Editing a nanobody against a RelE/ParE family toxin

The target, a type II toxin-antitoxin system RelE/ParE family toxin from Rhodobacterales: MKLHLKPRARADLLAIRAWGEDTWGPQRSREFLEGLIEAIERLLEFPHLGRARPAFFPGLRSIRYRGYVIFYIPEADRIEVIAVLHERRNQAALDFASRVEES

The starting nanobody (VHH): QVQLQESGGGLVQAGGSLRLSCTVSGRTSSVYGMGWFRQAAGKGREFVAAMRLSDDKTYHTDSVKGRFTISKDSAKNTMYLQMNSLKPEDTAVYYCAHDLLGVDLYSADGYDNWGQGTQVTVSS

This is the structural model for those sequences.
Amino acid sequence: MKLHLKPRARADLLAIRAWGEDTWGPQRSREFLEGLIEAIERLLEFPHLGRARPAFFPGLRSIRYRGYVIFYIPEADRIEVIAVLHERRNQAALDFASRVEES
Amino acid sequence: QVQLQESGGGLVQAGGSLRLSCTVSGRTSSVYGMGWFRQAAGKGREFVAAMRLSDDKTYHTDSVKGRFTISKDSAKNTMYLQMNSLKPEDTAVYYCAHDLLGVDLYSADGYDNWGQGTQVTVSS
Repeated sequence: MKLHLKPRARADLLAIRAWGEDTWGPQRSREFLEGLIEAIERLLEFPHLGRARPAFFPGLRSIRYRGYVIFYIPEADRIEVIAVLHERRNQAALDFASRVEES
Repeated sequence: QVQLQESGGGLVQAGGSLRLSCTVSGRTSSVYGMGWFRQAAGKGREFVAAMRLSDDKTYHTDSVKGRFTISKDSAKNTMYLQMNSLKPEDTAVYYCAHDLLGVDLYSADGYDNWGQGTQVTVSS
């Protein structure tokens, strides 16, 4: 089982890192990002840990980590991370289908 | 910005050993993962080994398990690839790369910067 970040999910994580560095400084931002990544990696052991989110996209699931929602799709051989959004963001406005179609 | 420099390549007989080094400079506090890839003539880059720097977890492609060992020396900002029991099929240019996230370390697409490469040639 492997972990794959869709291009915009990778961009989400990099933006969270940059925001954290600007807001809290490098050390706390690193600690936060490491915890967020560890939460994502738990999905390799427990692919169906998250809540089903079919209203957003068929097969989409989500987990939360400290104010963020991680959207993913478990596949046979990998976990596809689709988005990482702050929980206060309007998630229904996101184009999940477009993100899923990215390589 | 992070700068990467590989060294330690060369010509070696089959069954021999080499140790590659990847020295990291610049904003080293932003490096979360480091990896080694290789590219044989006429082929694409393939994953060899990687290390996540937060917990020192290591990853190896199946063809090098038990023969190659990845390690680091944090005081020197250097990552190493110890290559033992070398075979002619290990002949390639070896690249080190760094990743800002420490996630998806198997894929070349997940890495942000690359070194210039060091040639490893294994003669039969």

Numbering runs sequentially along each chain, with no antibody scheme. The site combined a helical surface of the target with a strand near its N-terminus. Binder CDR3 laid Leu100, Leu101 and Val103 across a nonpolar patch formed by target Leu3, Leu5, Leu13, Leu14 and Ile37, while its Asp99, Gly110 and Asp112 engaged target Arg10. CDR1 faced target Arg17, Arg30 and Leu33, and CDR2 reached target Glu34 and Glu41.

All structures and outcomes here were computed, and none was measured in an assay. Each variant was built on, and compared with, the best design up to that point, called the working design.

1. V31L was predicted to bind worse than the working design. Binder Val31, in CDR1, had only grazed target Arg30, and with leucine there the complex could not be modelled with confidence. So faint a contact hardly explained the loss, though the longer side chain may have fitted the loop poorly. Valine stayed.

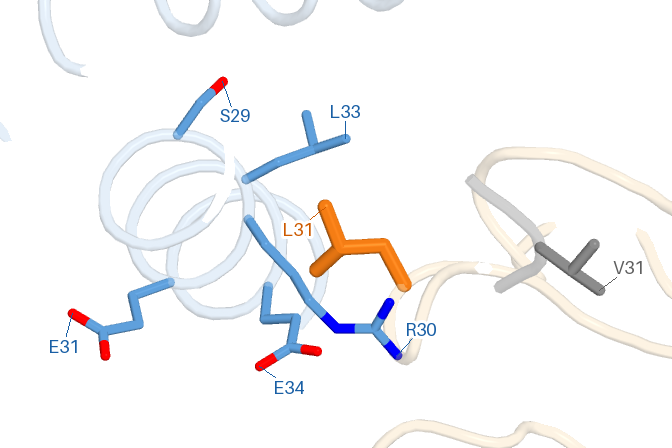
V31L laid onto the earlier pose near target Arg30 and Glu34, with the old side chain gray, the new one orange and target residues blue, as in all the close-ups. Each close-up shows one of several predicted models, with close polar atoms joined by dashes; the text counts only contacts that most of the models share.

2. The predicted effect of L101F on binding was negative. Binder Leu101, in CDR3, had nestled against target Arg10, Leu13 and Leu14, whereas the phenylalanine variant found no reliable placement. Both residues are hydrophobic, so the likely issue was shape, with a flat ring replacing a compact fork. The edit was dropped.

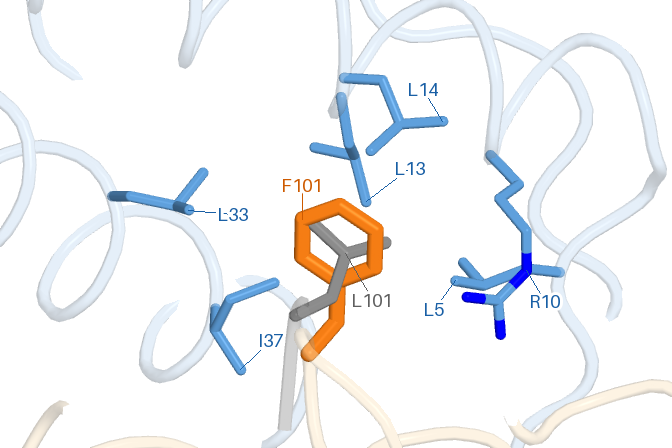
L101F among target Arg10, Leu13, Leu14 and Leu33.

3. R52N seemed, in the model, to diminish affinity. Binder Arg52 in CDR2 had formed a salt bridge with target Glu41. Asparagine is uncharged and much shorter, so it could not reproduce that pairing, which may be why the binding mode became uncertain. Arginine was retained.

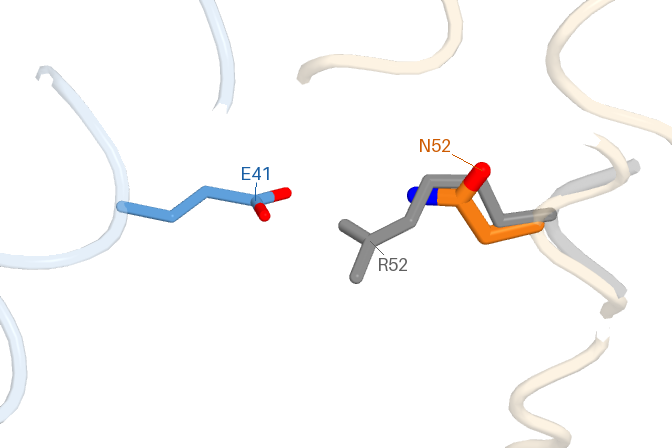
R52N laid onto the earlier pose, with target Glu41.

4. Compared with the working design, the binder carrying S30R showed a loss of predicted affinity. Binder Ser30 in CDR1 had a backbone hydrogen bond to target Arg17, and the variant gave no dependable complex. Arginine has the same backbone atoms, so its bulk or its positive charge beside Arg17 was the probable trouble. Serine remained.

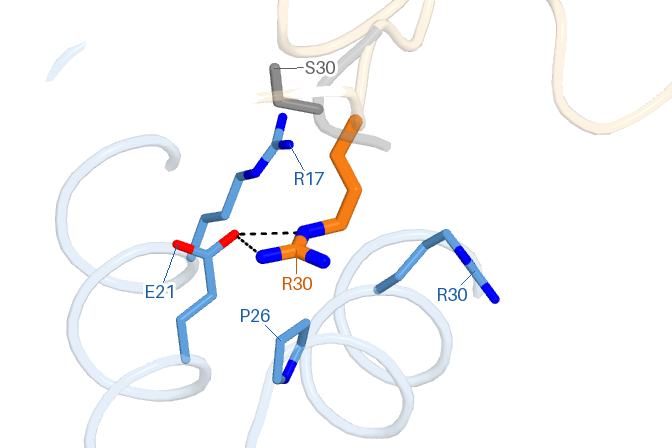
S30R near target Arg17, Glu21 and Arg30.

5. Y32P/L101Y made the binder stick less tightly in the prediction. Binder Tyr32 in CDR1 had rested against target Arg17, Arg30 and Leu33, a good setting for a ring that can lie along arginine side chains. Proline removed that broad surface, while tyrosine at 101 brought a ring and a hydroxyl to the target's leucines. The arrangement became uncertain, either edit could have been responsible, and neither was kept.

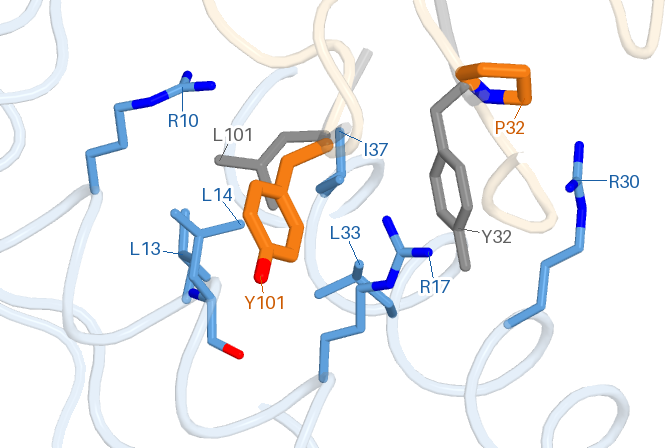
Y32P/L101Y laid onto the earlier pose, with target Leu13, Leu14, Arg17, Arg30 and Leu33.

6. L101S/V103E came out worse than the working design in predicted binding. Binder Val103 in CDR3 had covered target Leu3, Leu5 and Ile37, extending the greasy contact made by Leu101. A small polar residue and an acid would be poor partners for that surface, which plausibly explained why no convincing complex emerged. The two effects could not be separated, and both edits were discarded.

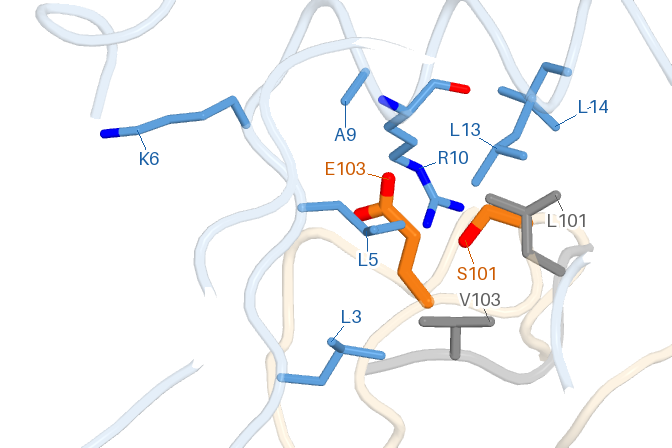
L101S/V103E laid onto the earlier pose, with target Leu3, Leu5, Leu13 and Leu14.

7. Y32E/L101W had a negative effect on computed binding. Glutamate at binder position 32 might in principle have paired with target Arg17 or Arg30, but it gave up the ring that also touched Leu33. Tryptophan at 101 was far bulkier than the leucine it replaced. With no trustworthy structure, the blame could not be divided, and the working design stood.

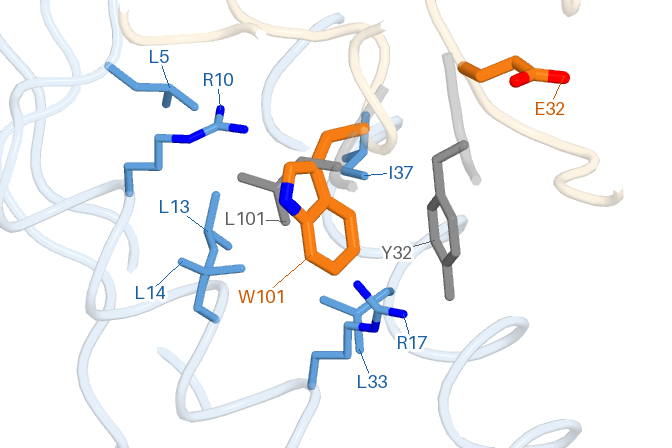
Y32E/L101W near target Leu13, Leu14, Arg17 and Leu33.

8. G33A seemed to leave predicted affinity intact. Neither glycine nor alanine at this position in binder CDR1 made a consistent contact with the target. The extra methyl was apparently tolerated but had nothing to offer the interface, so glycine stayed.

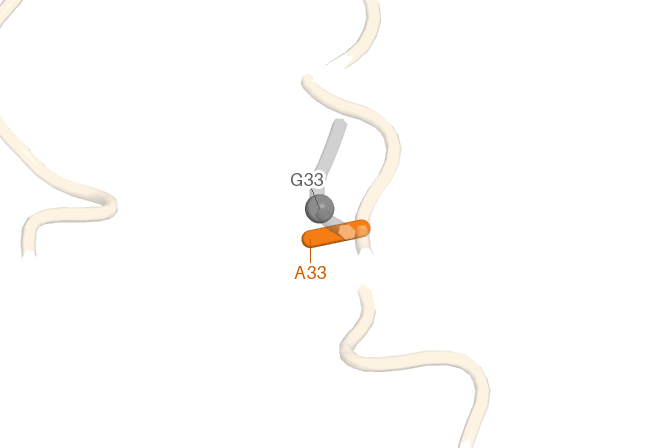
G33A, with no target residue close enough to be drawn.

9. Relative to the working design, the binder with S30K lost predicted affinity. The backbone hydrogen bond from binder Ser30 to target Arg17 again gave way to an unreliable model. Lysine and arginine having fared alike, a long cationic side chain seemed unsuited to this spot, although size and charge were not tested separately. The edit was set aside.

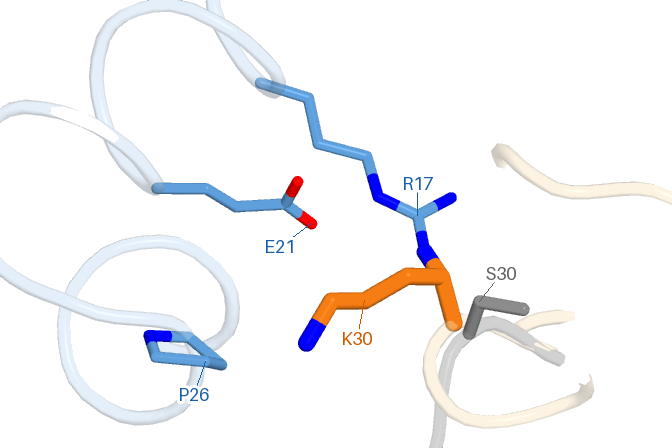
S30K near target Arg17, Glu21 and Pro26.

10. V31P/S54Q was predicted to make the binder stick far more tightly. Binder Pro31 brushed target Arg17, where valine had brushed Arg30. In CDR2, Gln54 lay against target Glu34 as serine had, and the backbone of neighboring binder Leu53 gained a hydrogen bond to target Arg30. Proline may have steadied CDR1, and the longer glutamine may have seated CDR2 better, but neither edit was tried alone. This variant became the working design.

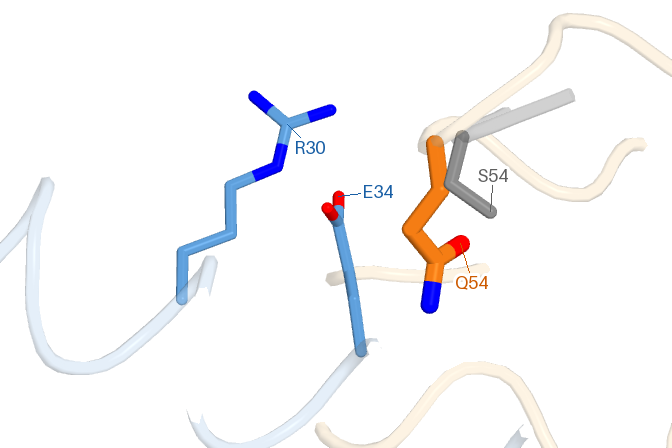
S54Q with target Arg30 and Glu34.

11. L101M was computed to bind far worse than the new working design. The fit of binder Leu101 against target Arg10, Leu13 and Leu14 was replaced by a complex the model could not settle. Methionine is nonpolar and close to leucine in size, but unbranched and more flexible. Together with L101F, this suggested that the site favored leucine's particular shape, and leucine was kept.

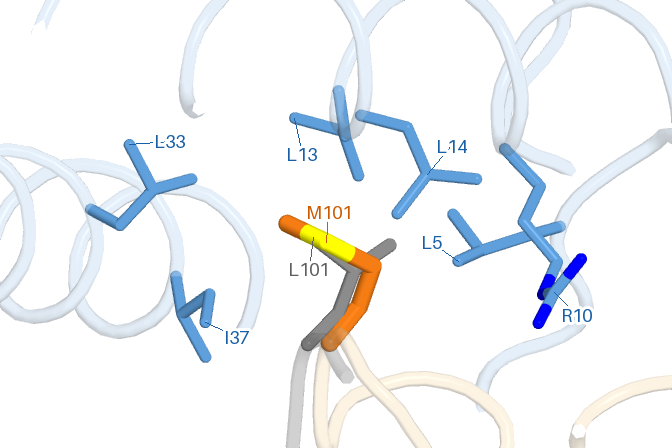
L101M among target Arg10, Leu13, Leu14 and Leu33.

12. The modelled effect of L101T/V103F was strongly negative. Threonine shortened binder residue 101 and added polarity facing target Leu13 and Leu14, while phenylalanine enlarged residue 103 beside target Leu5 and Ile37. No credible arrangement resulted, so extra bulk at one position evidently did not make up for less at the other. Since lone changes at 101 had already fared badly, this said little about Phe103 itself. Neither edit went forward.

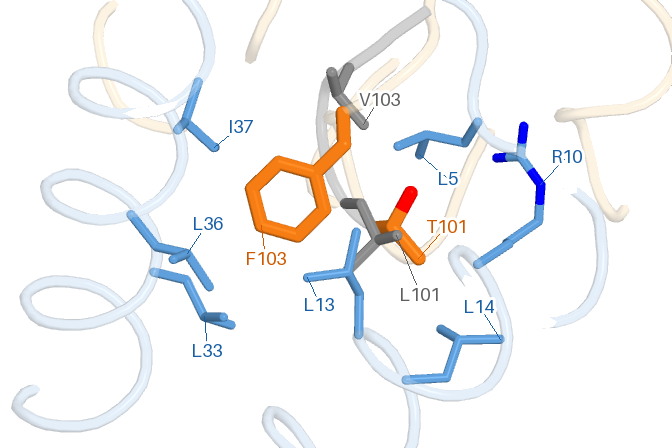
L101T/V103F near target Leu5, Leu13, Leu14 and Ile37.

13. D99N appeared to enhance predicted affinity. Binder Asp99 in CDR3 had formed a salt bridge with target Arg10, whereas asparagine only skimmed it, and binder Val103 also lost its contact with target Leu5. These losses did not explain the gain. One possibility was that binder Asp112 already satisfied Arg10, so a second acid cost more to shield from water than it returned. Asn99 joined the working design.

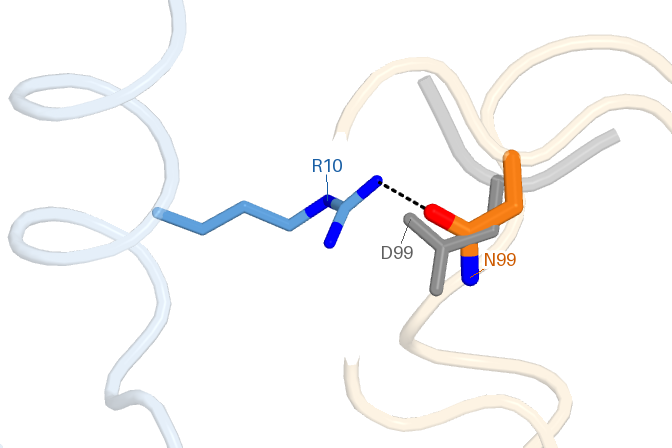
D99N beside target Arg10.

14. Against the working design, the binder carrying D104T gained predicted affinity. Binder Asp104 in CDR3 had scarcely reached target Leu3, but threonine sat against it. Binder Tyr106 now leaned on target Lys2 and hydrogen-bonded to the Leu3 backbone, and binder Leu101 added target Leu33. Trading a charge for a small, partly nonpolar side chain probably let the loop settle against the hydrophobic strand. The edit was carried forward.

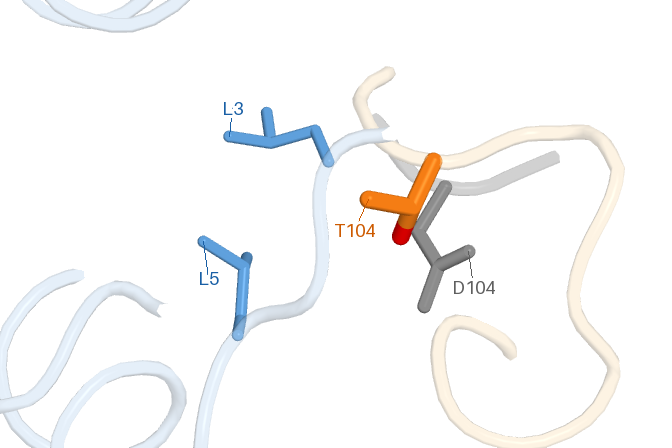
D104T with target Leu3 and Leu5.

15. Y111D/D112Q left the binder sticking far less tightly in the prediction. In CDR3, binder Tyr111 had been in only glancing contact with target Arg10, while Asp112 held a salt bridge to it. The variant shifted the acid one position along and lost any well-defined binding mode. With Asp99 already gone, Asp112 may have been hard to spare, but losing the tyrosine could also have disturbed the loop. Both original residues stayed.

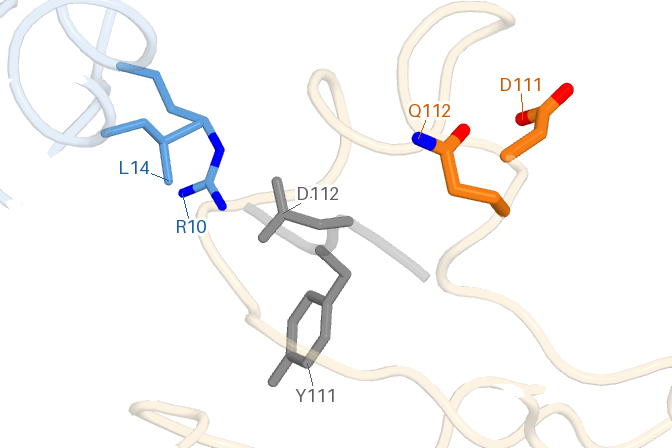
Y111D/D112Q laid onto the earlier pose, with target Arg10 and Leu14.

16. Q54E was about equivalent to the working design in predicted binding. Binder Glu54 still lay against target Glu34, but now placed a negative charge near both Glu34 and Glu38, and binder Leu101 lost its contact with target Leu33. The expected repulsion had little apparent cost, perhaps because water could screen it. With nothing gained, glutamine was retained.

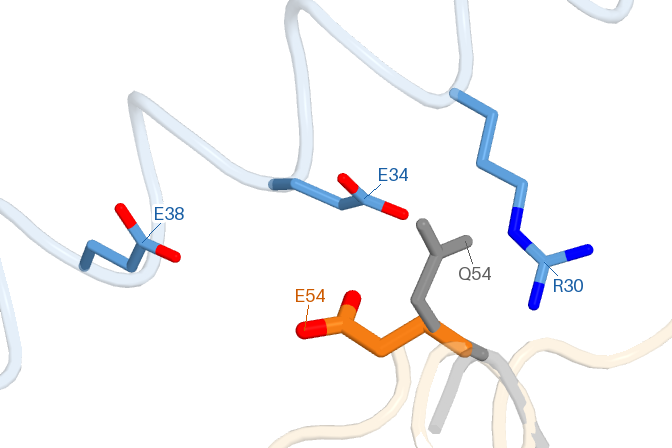
Q54E near target Arg30, Glu34 and Glu38.

17. L100A seemed to reduce computed affinity. Binder Leu100 in CDR3 had both covered target Leu14 and made a backbone hydrogen bond to target Arg17. Alanine preserved the hydrogen bond but no longer reached Leu14. A new hydrogen bond from binder Ser29 to target Glu21 apparently did not compensate for the lost hydrophobic contact, so leucine stayed.

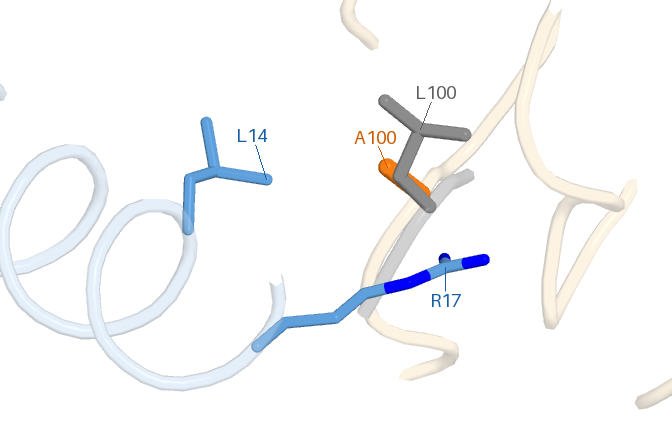
L100A with target Leu14 and Arg17.

The best design overall was variant 14, which carried V31P/S54Q/D99N/D104T. It was predicted to bind far better than the starting nanobody, with a confidently modelled interface.

Its sequence: QVQLQESGGGLVQAGGSLRLSCTVSGRTSSPYGMGWFRQAAGKGREFVAAMRLQDDKTYHTDSVKGRFTISKDSAKNTMYLQMNSLKPEDTAVYYCAHNLLGVTLYSADGYDNWGQGTQVTVSS

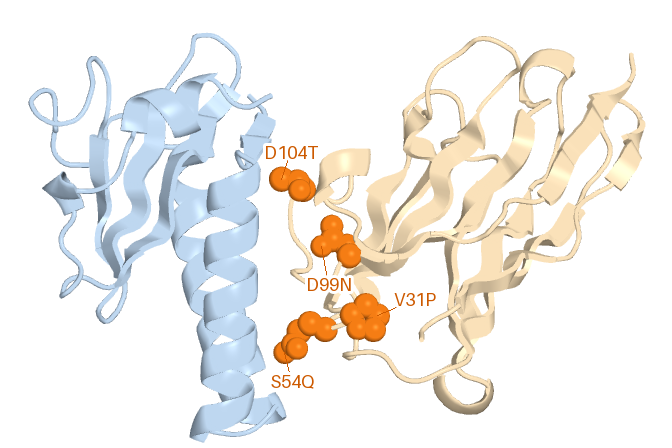
The whole final complex, with the target pale blue, the binder pale orange and the side chains that differ from the start shown as orange spheres.

For this target, the predictions favored a closely fitted hydrophobic CDR3. Binder Leu100 covered target Leu14, Leu101 met target Arg10, Leu13, Leu14 and Leu33, and Val103 sat against target Ile37. Position 101 looked especially selective, since every variant that replaced its leucine fared worse. Beside the target's strand, threonine was preferred to aspartate at binder position 104, with binder Tyr106 engaging target Lys2 and the Leu3 backbone.

Around that core, the predictions favored a single acid for target Arg10, binder Asp112, supported by the Gly110 backbone and with neutral asparagine at 99. The best design also kept small Ser30 by target Arg17 and aromatic Tyr32 against target Arg17, Arg30 and Leu33, although positions 32, 103 and 112 were only ever changed alongside others. Binder Pro31 and Gln54 were favored as a pair, with glutamate tolerated at 54. Arginine beat asparagine at binder position 52 early on, though its salt bridge was not among the final contacts.

The changes to avoid, going by these predictions, were long positive side chains at binder position 30, leucine at 31, trimming Leu100 to alanine, reshaping Leu101, making 101 and 103 polar together, and moving the acid from 112 to 111 at the expense of the tyrosine.